# Shaping a minibinder for phosphoribosyl-AMP cyclohydrolase

Target, phosphoribosyl-AMP cyclohydrolase from Brucella suis biovar 1: MSIFPAQPSDKKAVEEGAAFMPRFDASGLITAIVTDARDGELLMVAHMNEEALRLTLETGIAHYWSRSRKTLWKKGETSGNLQSVVELRTDCDQDALWLKVHVAGDGPTCHTGRRSCFYRQVVSSGGKVALTMVSDHDQ

Starting minibinder, 66 residues: GLSEAQKDRRLVEGWLQLYYDYRKNGEAGLAPLREILRRMRARPSDSEFYLHVVRRVEQVVAAAEQ

Predicted structure:
Amino acid sequence: MSIFPAQPSDKKAVEEGAAFMPRFDASGLITAIVTDARDGELLMVAHMNEEALRLTLETGIAHYWSRSRKTLWKKGETSGNLQSVVELRTDCDQDALWLKVHVAGDGPTCHTGRRSCFYRQVVSSGGKVALTMVSDHDQ
Amino acid sequence: GLSEAQKDRRLVEGWLQLYYDYRKNGEAGLAPLREILRRMRARPSDSEFYLHVVRRVEQVVAAAEQ
Repeated sequence: MSIFPAQPSDKKAVEEGAAFMPRFDASGLITAIVTDARDGELLMVAHMNEEALRLTLETGIAHYWSRSRKTLWKKGETSGNLQSVVELRTDCDQDALWLKVHVAGDGPTCHTGRRSCFYRQVVSSGGKVALTMVSDHDQ
Repeated sequence: GLSEAQKDRRLVEGWLQLYYDYRKNGEAGLAPLREILRRMRARPSDSEFYLHVVRRVEQVVAAAEQ
């Protein structure tokens, strides 16, 4: 039971109108980009199906869809570090979401114990591509 | 002993479970939502996470009562 209207072909209605018309991909998912509401730190990227998005809007607690487990998932159901949604934005095509959140207990977002899942830098040197750690003190 | 963050989390998880129940049961699930809001308002907390959730629970209960 969907509460989200389908996008019309009229790009101006999608890009300039007031109607929220999220575009889910062929797998029924939309990308969610998650930042810390306090300082803007990028915490994680996840996916929502329609039910996850609906529950997030209704409860103010972020819910996601796990592609690997194929299940609805609220952030922190294992770790306990739930995310309350302060603000939700969409991009011009309405095919990605930006969640600004408070994390319960100021705890880690990543299951590795780090504040952000973006804890490694991709570096390219001498024809090699590798990862280096960005933050050591969260380990 | 539970930390303050753990106490916040337990109430918020309780809210979520009662909200899922309310979605399934309709009006029969409304009284538990009123009760969890009362408990949440009674708990002193300075957590931005928790306080933001309480405001959302207030909105949900108000809308459900019309």

The site on the target has two adjoining parts. One is a helix bearing Glu51, Glu58 and Thr59, which leads into a loop at Gly60 and Ile61. The other runs from Leu82 onto strands bearing Ser84, Val85 and His102. The binder's first helix meets the target helix through Trp15, Leu16, Tyr19, Tyr20 and Arg23. Its third helix sets Phe49 and His52 against the strands and Arg56 against the end of the target helix.

All structures and binding effects here are computed, and experiments might show otherwise. Each variant is built on, and compared with, the best design so far, called the baseline.

## 1. Arg23 to Met, Val53 to Ser, Arg56 to Trp

In the starting binder, Arg23 forms salt bridges with target Glu51 and Glu58, and Val53 grazes target Ile61 and Ser84. Binder Arg56 hydrogen-bonds to the target's Leu57 backbone and rests against Thr59 and Gly60.

Together the changes are predicted to diminish binding sharply, and no reliable bound arrangement emerges. Losing the polar contacts of both arginines is a plausible cause, though the three effects cannot be separated.

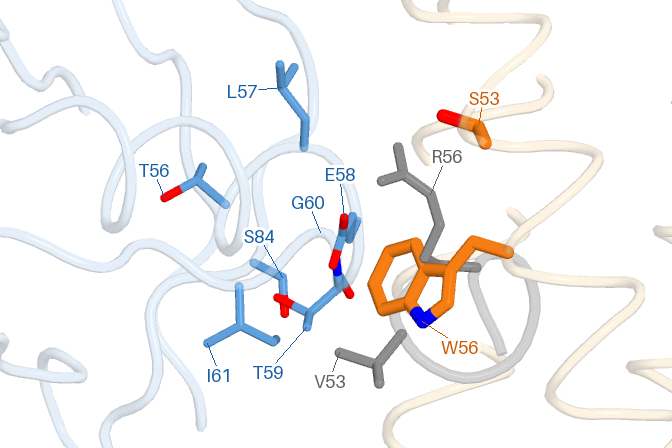
Arg56 to Trp and Val53 to Ser near target Leu57, Thr59, Ile61 and Ser84, with old side chains gray, new ones orange and target residues blue. Dashes in these pictures mark polar contacts in a single prediction; the description keeps to bonds found in a majority of the models.

## 2. Arg23 to Phe, Val60 to Phe

Besides pairing with the glutamates, binder Arg23 lies against target Leu55 and close to the like-charged Arg54. Binder Val60 only brushes target Glu58.

This variant is predicted to diminish binding greatly, and its placement is uncertain. Phenylalanine cannot replace a salt bridge, and the extra bulk at position 60 may add a problem of its own.

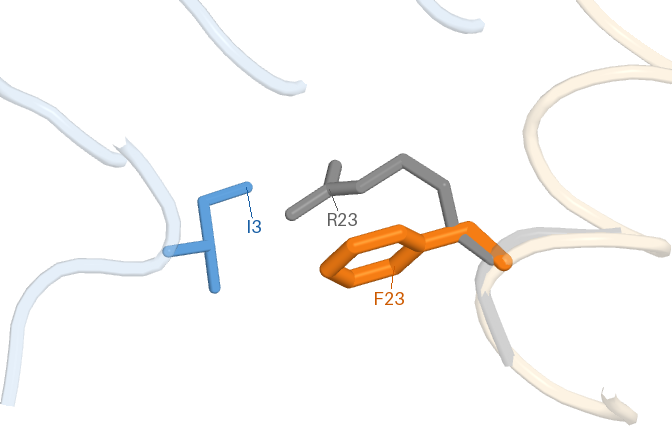
Arg23 to Phe, with the binders superposed and target Ile3 shown.

## 3. Tyr19 to Glu, Phe49 to Asn

The binder's Tyr19 hydrogen-bonds to target Glu58 and leans on Thr59. Binder Phe49 nestles among target Ile61, Leu82 through Ser84, and His102 through Ala104.

The pair is predicted to diminish binding severely, leaving no dependable complex. A glutamate at position 19 probably repels target Glu58, while a small, polar asparagine would leave much of the surface under the phenyl ring uncovered.

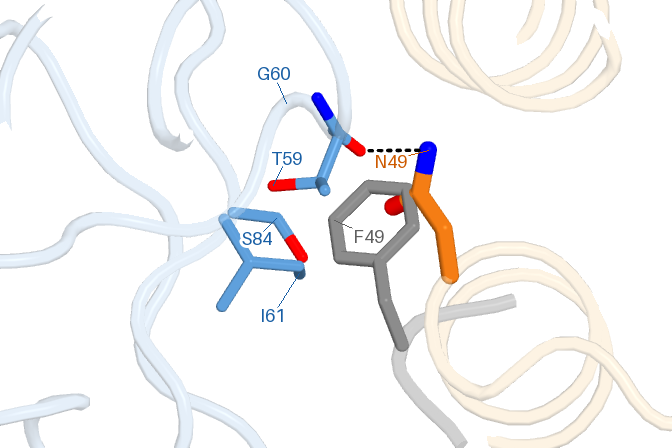
Phe49 to Asn in an overlay of the binders, with target Thr59, Gly60, Ile61 and Ser84.

## 4. Pro44 to Arg, His52 to Asn

Pro44 sits in a binder loop and has no lasting contact with the target. His52, on the third helix, hydrogen-bonds to the target's Val85 backbone and touches Val86.

These changes are predicted to boost binding, and both enter the baseline. Asn52 keeps the bond to Val85, adds one to target Ser84 and fits against Ser84 and His102. Its compact amide, able to donate and accept hydrogen bonds, seems well matched to this strand. Arg44 makes no steady contact, so Asn52 is the likelier contributor, although neither is tested alone.

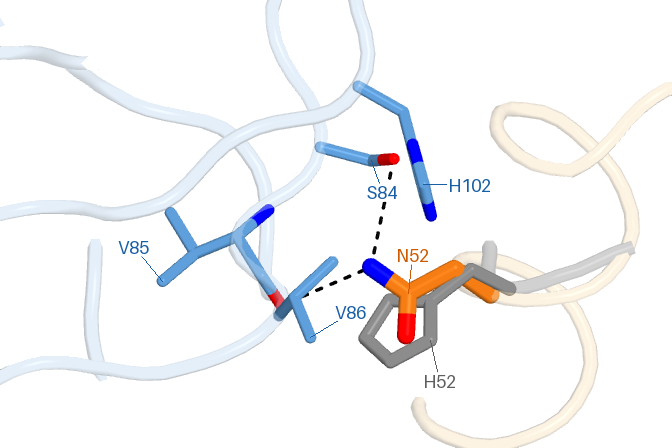
His52 to Asn beside target Ser84, Val85, Val86 and His102.

## 5. Trp15 to Tyr

Trp15, on the binder's first helix, lies against target Thr59 and hydrogen-bonds to its backbone.

Predicted binding is essentially unchanged, and the baseline keeps tryptophan. Tyrosine makes the same contacts, suggesting that either aromatic hydrogen-bond donor serves here. Elsewhere, binder Glu13 and Leu16 gain contact with target Lys75, binder Arg9 comes near that lysine's like charge, and binder Arg56 loses its packing against Thr59.

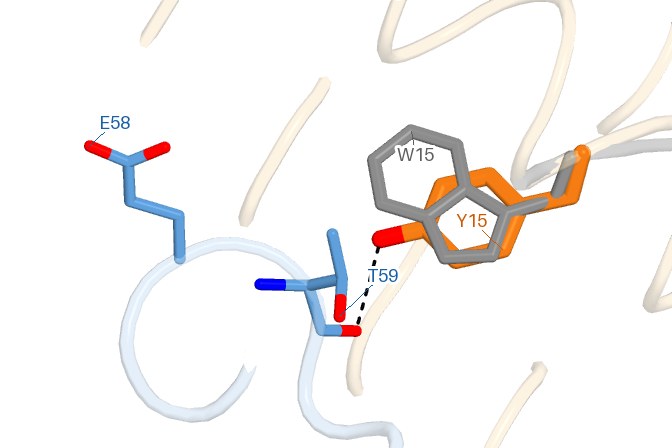
Trp15 to Tyr beside target Glu58 and Thr59.

## 6. Glu13 to Thr, Arg56 to Ser

Binder Glu13 makes only glancing contact with target Leu82, whereas binder Arg56 reaches the backbone of target Leu57.

The changes are predicted to diminish binding steeply, and the binder cannot be placed with confidence. Backbone carbonyls at the end of a helix are good partners for arginine, and serine is probably too short to reach them. A contribution from Thr13 remains possible.

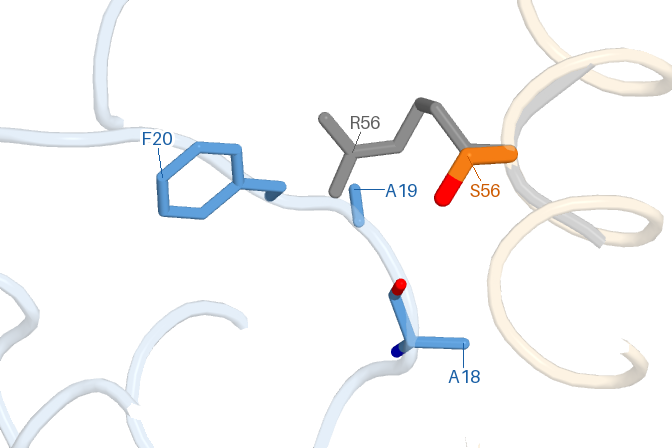
Arg56 to Ser, with the binders superposed and target Ala18, Ala19 and Phe20 shown.

## 7. Arg9 to Glu, Trp15 to Tyr, Asn52 to His

In the baseline, Arg9 skims target Gly80, Trp15 engages target Thr59, and Asn52 hydrogen-bonds to target Ser84 and Val85.

The combination is predicted to leave binding about level and is not adopted. Glu9 gains hydrogen bonds to target Asn81 and the Leu82 backbone, and Tyr15 preserves the Thr59 contacts. His52 lacks the bond to Ser84, and binder Phe49 loses its backbone bond to that serine. Gains at position 9 may offset these losses.

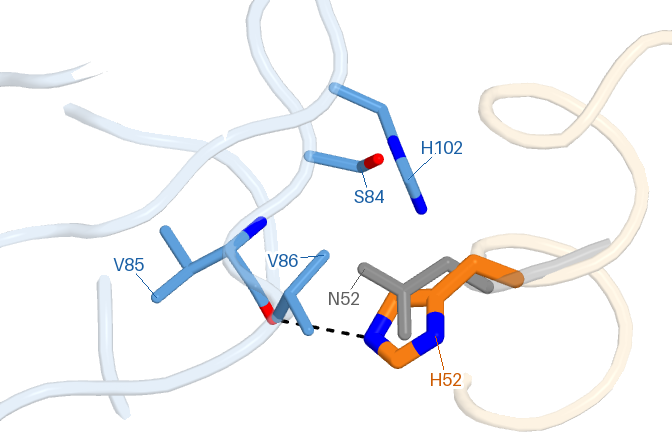
Asn52 to His with target Ser84, Val85, Val86 and His102.

## 8. Val12 to Arg

Val12, on the binder's first helix, sits against the nonpolar side chains of target Ile61 and Leu82.

This change alone is predicted to diminish binding drastically. No trustworthy pose remains, most likely because a long, charged side chain cannot be accommodated in a close hydrophobic contact.

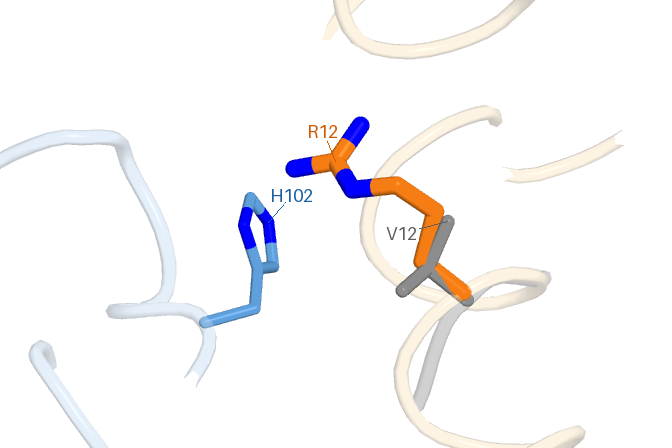
Val12 to Arg in an overlay of the binders, with target His102.

## 9. Glu27 to Arg, Asn52 to His

Glu27, on the binder's second helix, has no regular partner on the target. Binder Asn52 bonds to both target Ser84 and Val85.

The variant is predicted to diminish binding. Arg27 stays out of the interface, while His52 touches target Val86 and His102 and keeps the Val85 bond. The bonds to Ser84 are again missing, this time without new ones from position 9. That supports a preference for asparagine, though the charge reversal at position 27 may also matter.

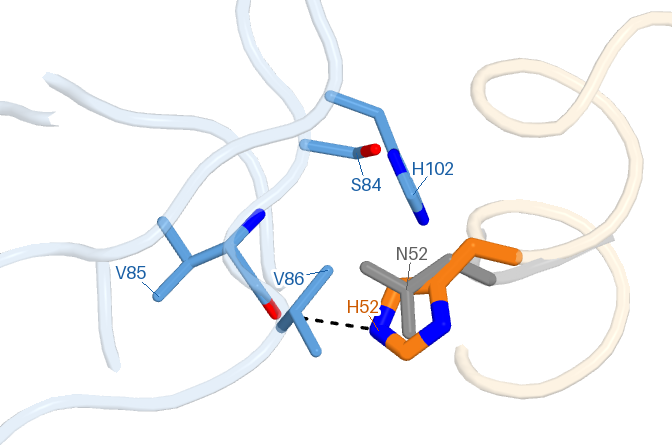
Asn52 to His near target Ser84, Val85, Val86 and His102.

## 10. Asp8 to Glu, Trp15 to Tyr, Gln17 to Asp

All three positions lie on the binder's first helix, but only Trp15 has a steady partner, target Thr59.

The set is predicted to boost binding slightly and is carried forward. Tyr15 reproduces the packing and backbone hydrogen bond of tryptophan, and neither Glu8 nor Asp17 engages the target. Since tyrosine alone is neutral in variant 5, the contacts do not explain the gain.

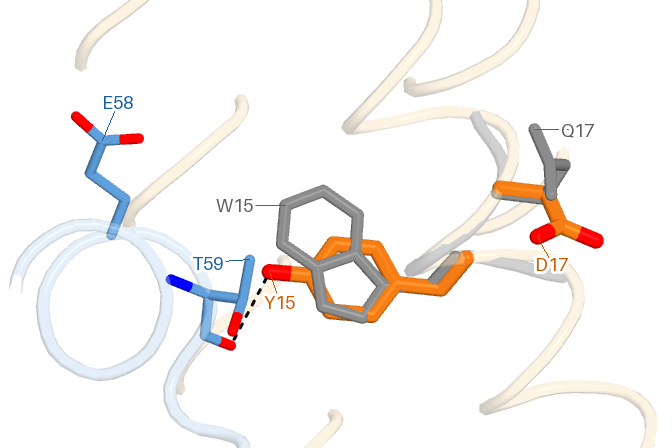
Trp15 to Tyr and Gln17 to Asp, with target Glu58 and Thr59.

## 11. Leu18 to Ala

Leu18 also belongs to the binder's first helix and makes no persistent contact with the target.

Trimming it is predicted to boost binding a little, and Ala18 joins the baseline. The alanine is likewise out of contact, and binder Phe49 no longer packs against target Ile61. Neither observation accounts for the benefit, which may arise indirectly within the binder.

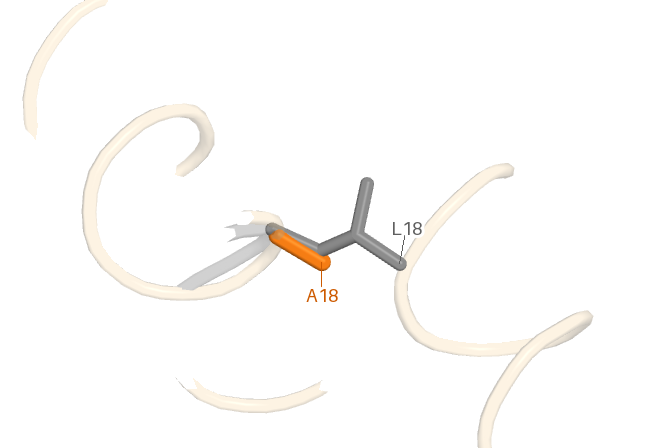
Leu18 to Ala, with no target residue near enough to be drawn.

## 12. Arg56 to Lys, Val60 to Asp

Binder Arg56 holds the end of the target helix at Leu57, Thr59 and Gly60. One turn along, binder Val60 just reaches target Glu58.

Although position 56 stays positive, the changes are predicted to diminish binding greatly, with no well-defined complex. Lysine may be unable to mimic the flat, hydrogen-bonding guanidinium group, Asp60 may repel Glu58, or both effects may operate.

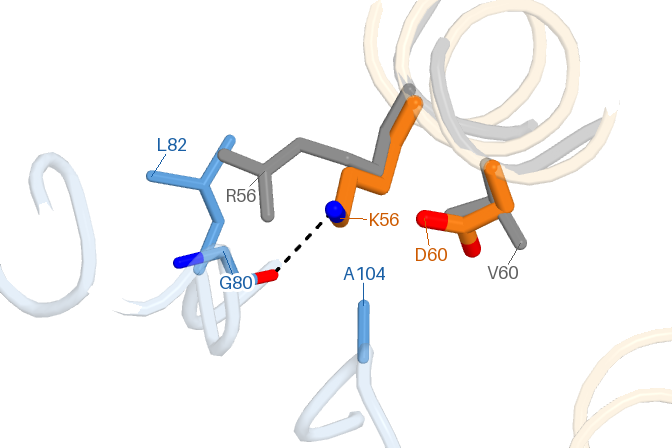
Arg56 to Lys and Val60 to Asp, with the binders superposed and target Gly80, Leu82 and Ala104 shown.

## 13. Tyr15 to Trp, Ala18 to Leu, Asn52 to Gln

Two changes restore starting residues, and the third lengthens an amide. Beforehand, binder Tyr15 bonds to target Thr59, binder Ala18 has no partner, and binder Asn52 bonds to target Ser84 and Val85.

This variant is predicted to diminish binding strongly. Gln52 keeps the Val85 bond but touches Ser84 without bonding to it. Trp15 lacks the Thr59 backbone bond, and binder Arg23 loses its salt bridge to target Glu51. The restored residues undo only slight gains, so the extra length of glutamine is the main suspect.

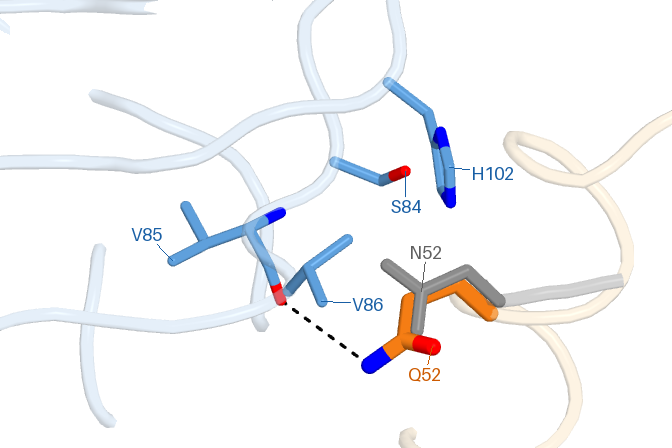
Asn52 to Gln beside target Ser84, Val85, Val86 and His102.

## 14. Glu13 to Asp, Glu48 to Asp, Asn52 to His

In the current baseline, Glu13 forms a salt bridge with target Lys74, Glu48 rests on target His102, and Asn52 bonds to target Ser84 and Val85.

The three changes are predicted to diminish binding. Asp48 still meets His102, but Asp13 appears too short for the salt bridge. With His52, the bonds to Ser84 vanish once more, and binder Val12 also loses target Ile61. A new bond from binder Arg9 to the target's Glu77 backbone apparently does not compensate.

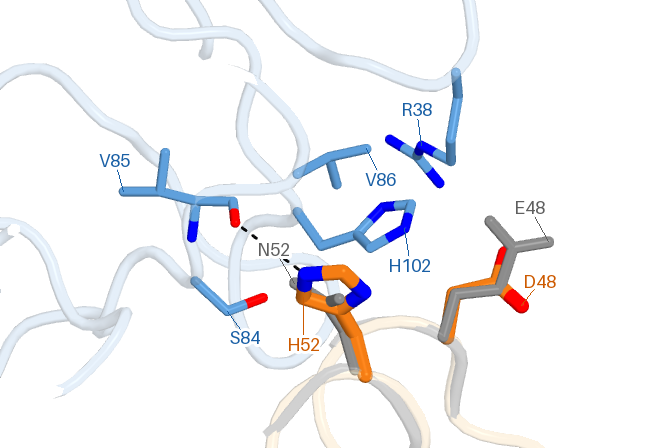
Asn52 to His and Glu48 to Asp, with target Arg38, Ser84, Val85, Val86 and His102.

## 15. Tyr15 to His, Phe49 to Asn

Binder Tyr15 contacts target Thr59, while binder Phe49 covers the target patch around Leu82, Ser84, His102 and Ala104.

Replacing both is predicted to diminish binding severely, and the docking becomes uncertain. Asn49 is shared with variant 3, which points to the loss of the phenyl ring, although a second change accompanies it each time.

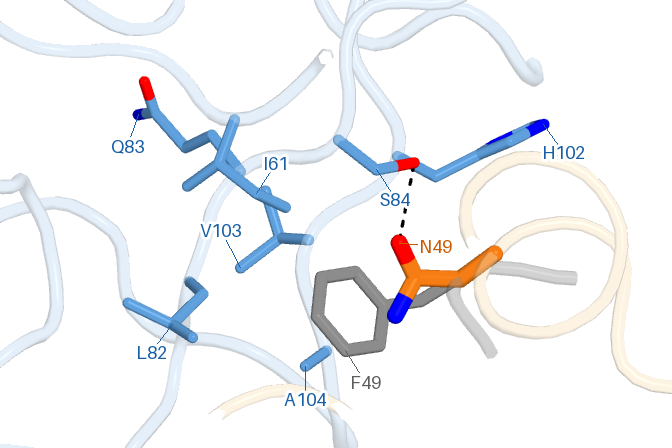
Phe49 to Asn among target Ile61, Leu82, Ser84, His102 and Ala104.

## 16. Tyr19 to Lys

The binder's Tyr19 lies across target Glu58 and Thr59 and hydrogen-bonds to the glutamate.

Lysine is predicted to diminish binding sharply, with no convincing bound position, even though its charge complements Glu58. Glutamate here also belongs to a much poorer design, variant 3. The position therefore seems to need the ring's packing and a well-placed hydroxyl more than a charge of either sign.

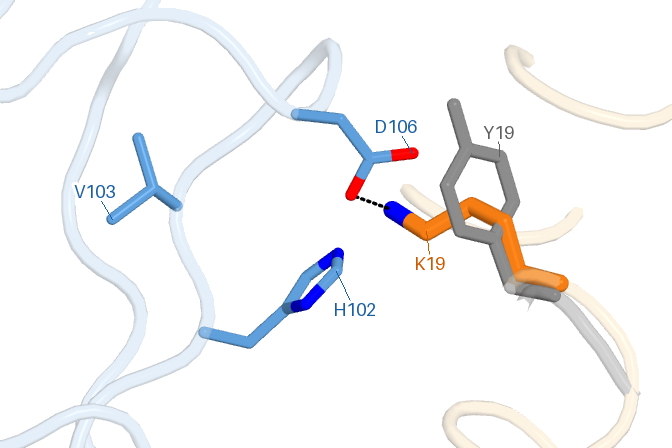
Tyr19 to Lys in an overlay of the binders, with target His102, Val103 and Asp106.

## 17. Glu13 to Tyr, Arg23 to His, Arg56 to Asn

Binder Glu13 pairs with target Lys74, binder Arg23 with target Glu51 and Glu58, and binder Arg56 with the target's Leu57 backbone.

The changes are predicted to diminish binding by a wide margin, and the new contacts cannot be assigned reliably. Histidine and asparagine lack the reach and dependable charge of arginine, and tyrosine cannot form the salt bridge, so several losses probably combine.

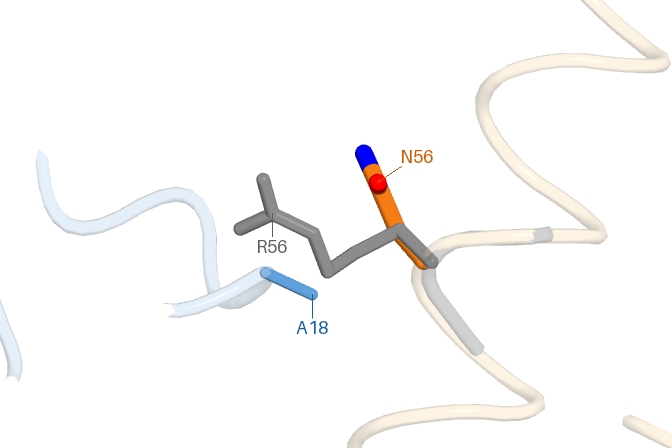
Arg56 to Asn, with the binders superposed and target Ala18 shown.

## 18. Tyr15 to Ser, Arg23 to Tyr, Phe49 to Val

These binder residues span the site: Tyr15 at target Thr59, Arg23 at the target's glutamates, and Phe49 on the strands.

Altering them together is predicted to diminish binding heavily, and no clear binding mode is found. Serine and valine offer less surface than the rings they replace, and tyrosine removes a positive charge. Any of these could contribute.

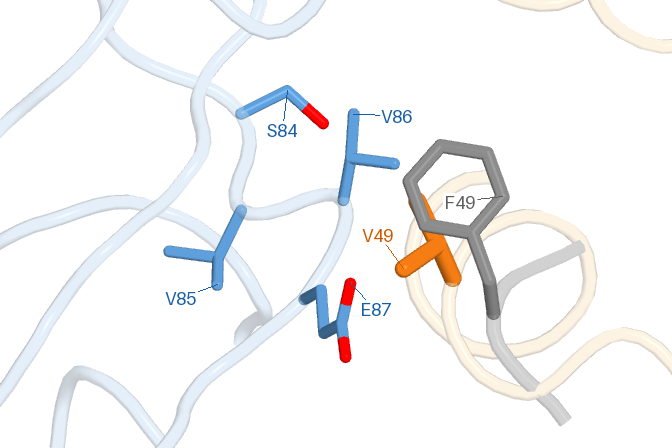
Phe49 to Val in an overlay of the binders, with target Ser84 through Glu87.

## 19. Asp17 to Ala

Asp17, on the binder's first helix since variant 10, has no stable contact with the target.

The change is predicted neither to boost nor to diminish binding appreciably, so the baseline stands. Ala17 also stays clear of the target, although binder Arg9 gains a hydrogen bond to the target's Glu77 backbone and binder Glu48 gains one to target His102. Aspartate thus appears dispensable here.

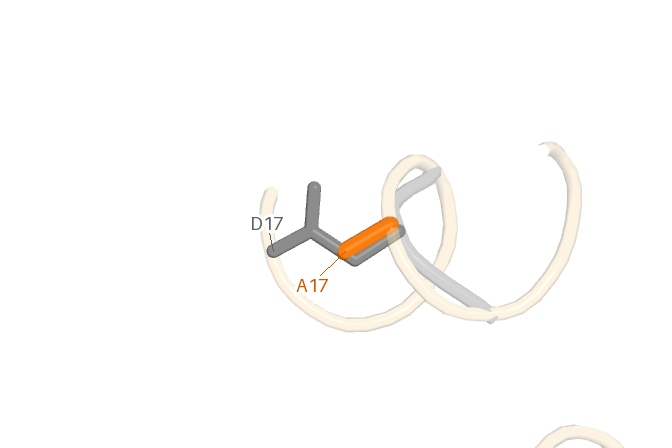
Asp17 to Ala, with no target residue close enough to appear.

## What the target asks of a binder

The best design overall is variant 11: GLSEAQKERRLVEGYLDAYYDYRKNGEAGLAPLREILRRMRARRSDSEFYLNVVRRVEQVVAAAEQ

It carries Asp8 to Glu, Trp15 to Tyr, Gln17 to Asp, Leu18 to Ala, Pro44 to Arg and His52 to Asn. Together these are predicted to boost binding greatly over the start, and the interface is modelled with confidence.

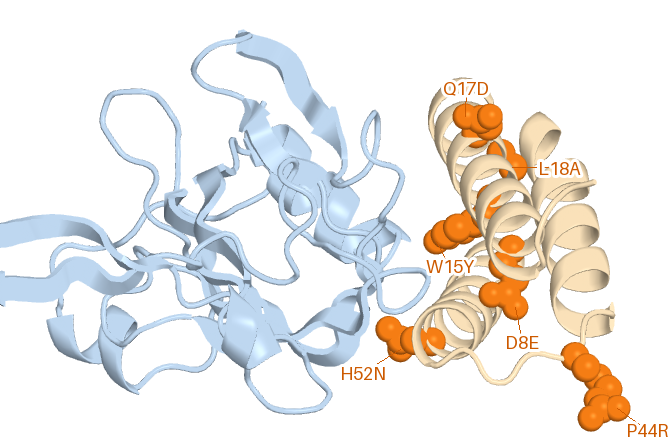
The final complex, with the target pale blue, the binder pale orange and side chains that differ from the start as orange spheres.

The predictions favor a nonpolar center bordered by well-placed polar groups. At the center, binder Val12 and Leu16 cover target Ile61, with Val12 also on Leu82, and the ring of binder Phe49 spreads over the neighboring strands. Beside it, position 52 does best with asparagine, which bonds to both target Ser84 and Val85, whereas histidine and glutamine bond only to Val85.

Along the target helix, the favored binder has an aromatic donor, tyrosine or tryptophan, at position 15 and tyrosine at 19. It keeps Arg23 for target Glu51 and Glu58, Arg56 for the target's Leu57 backbone, and Glu13 long enough to reach target Lys74. Binder Tyr20 bonds to target His63, but like Leu16 it is never varied.

The clearest changes to avoid, each tested alone, are arginine at binder position 12 and lysine at 19. The predictions also disfavor every variant that replaces Arg23, Phe49 or Arg56, though that evidence comes from combined changes. Binder positions 8, 17, 18 and 44, outside the interface, leave more room for variation.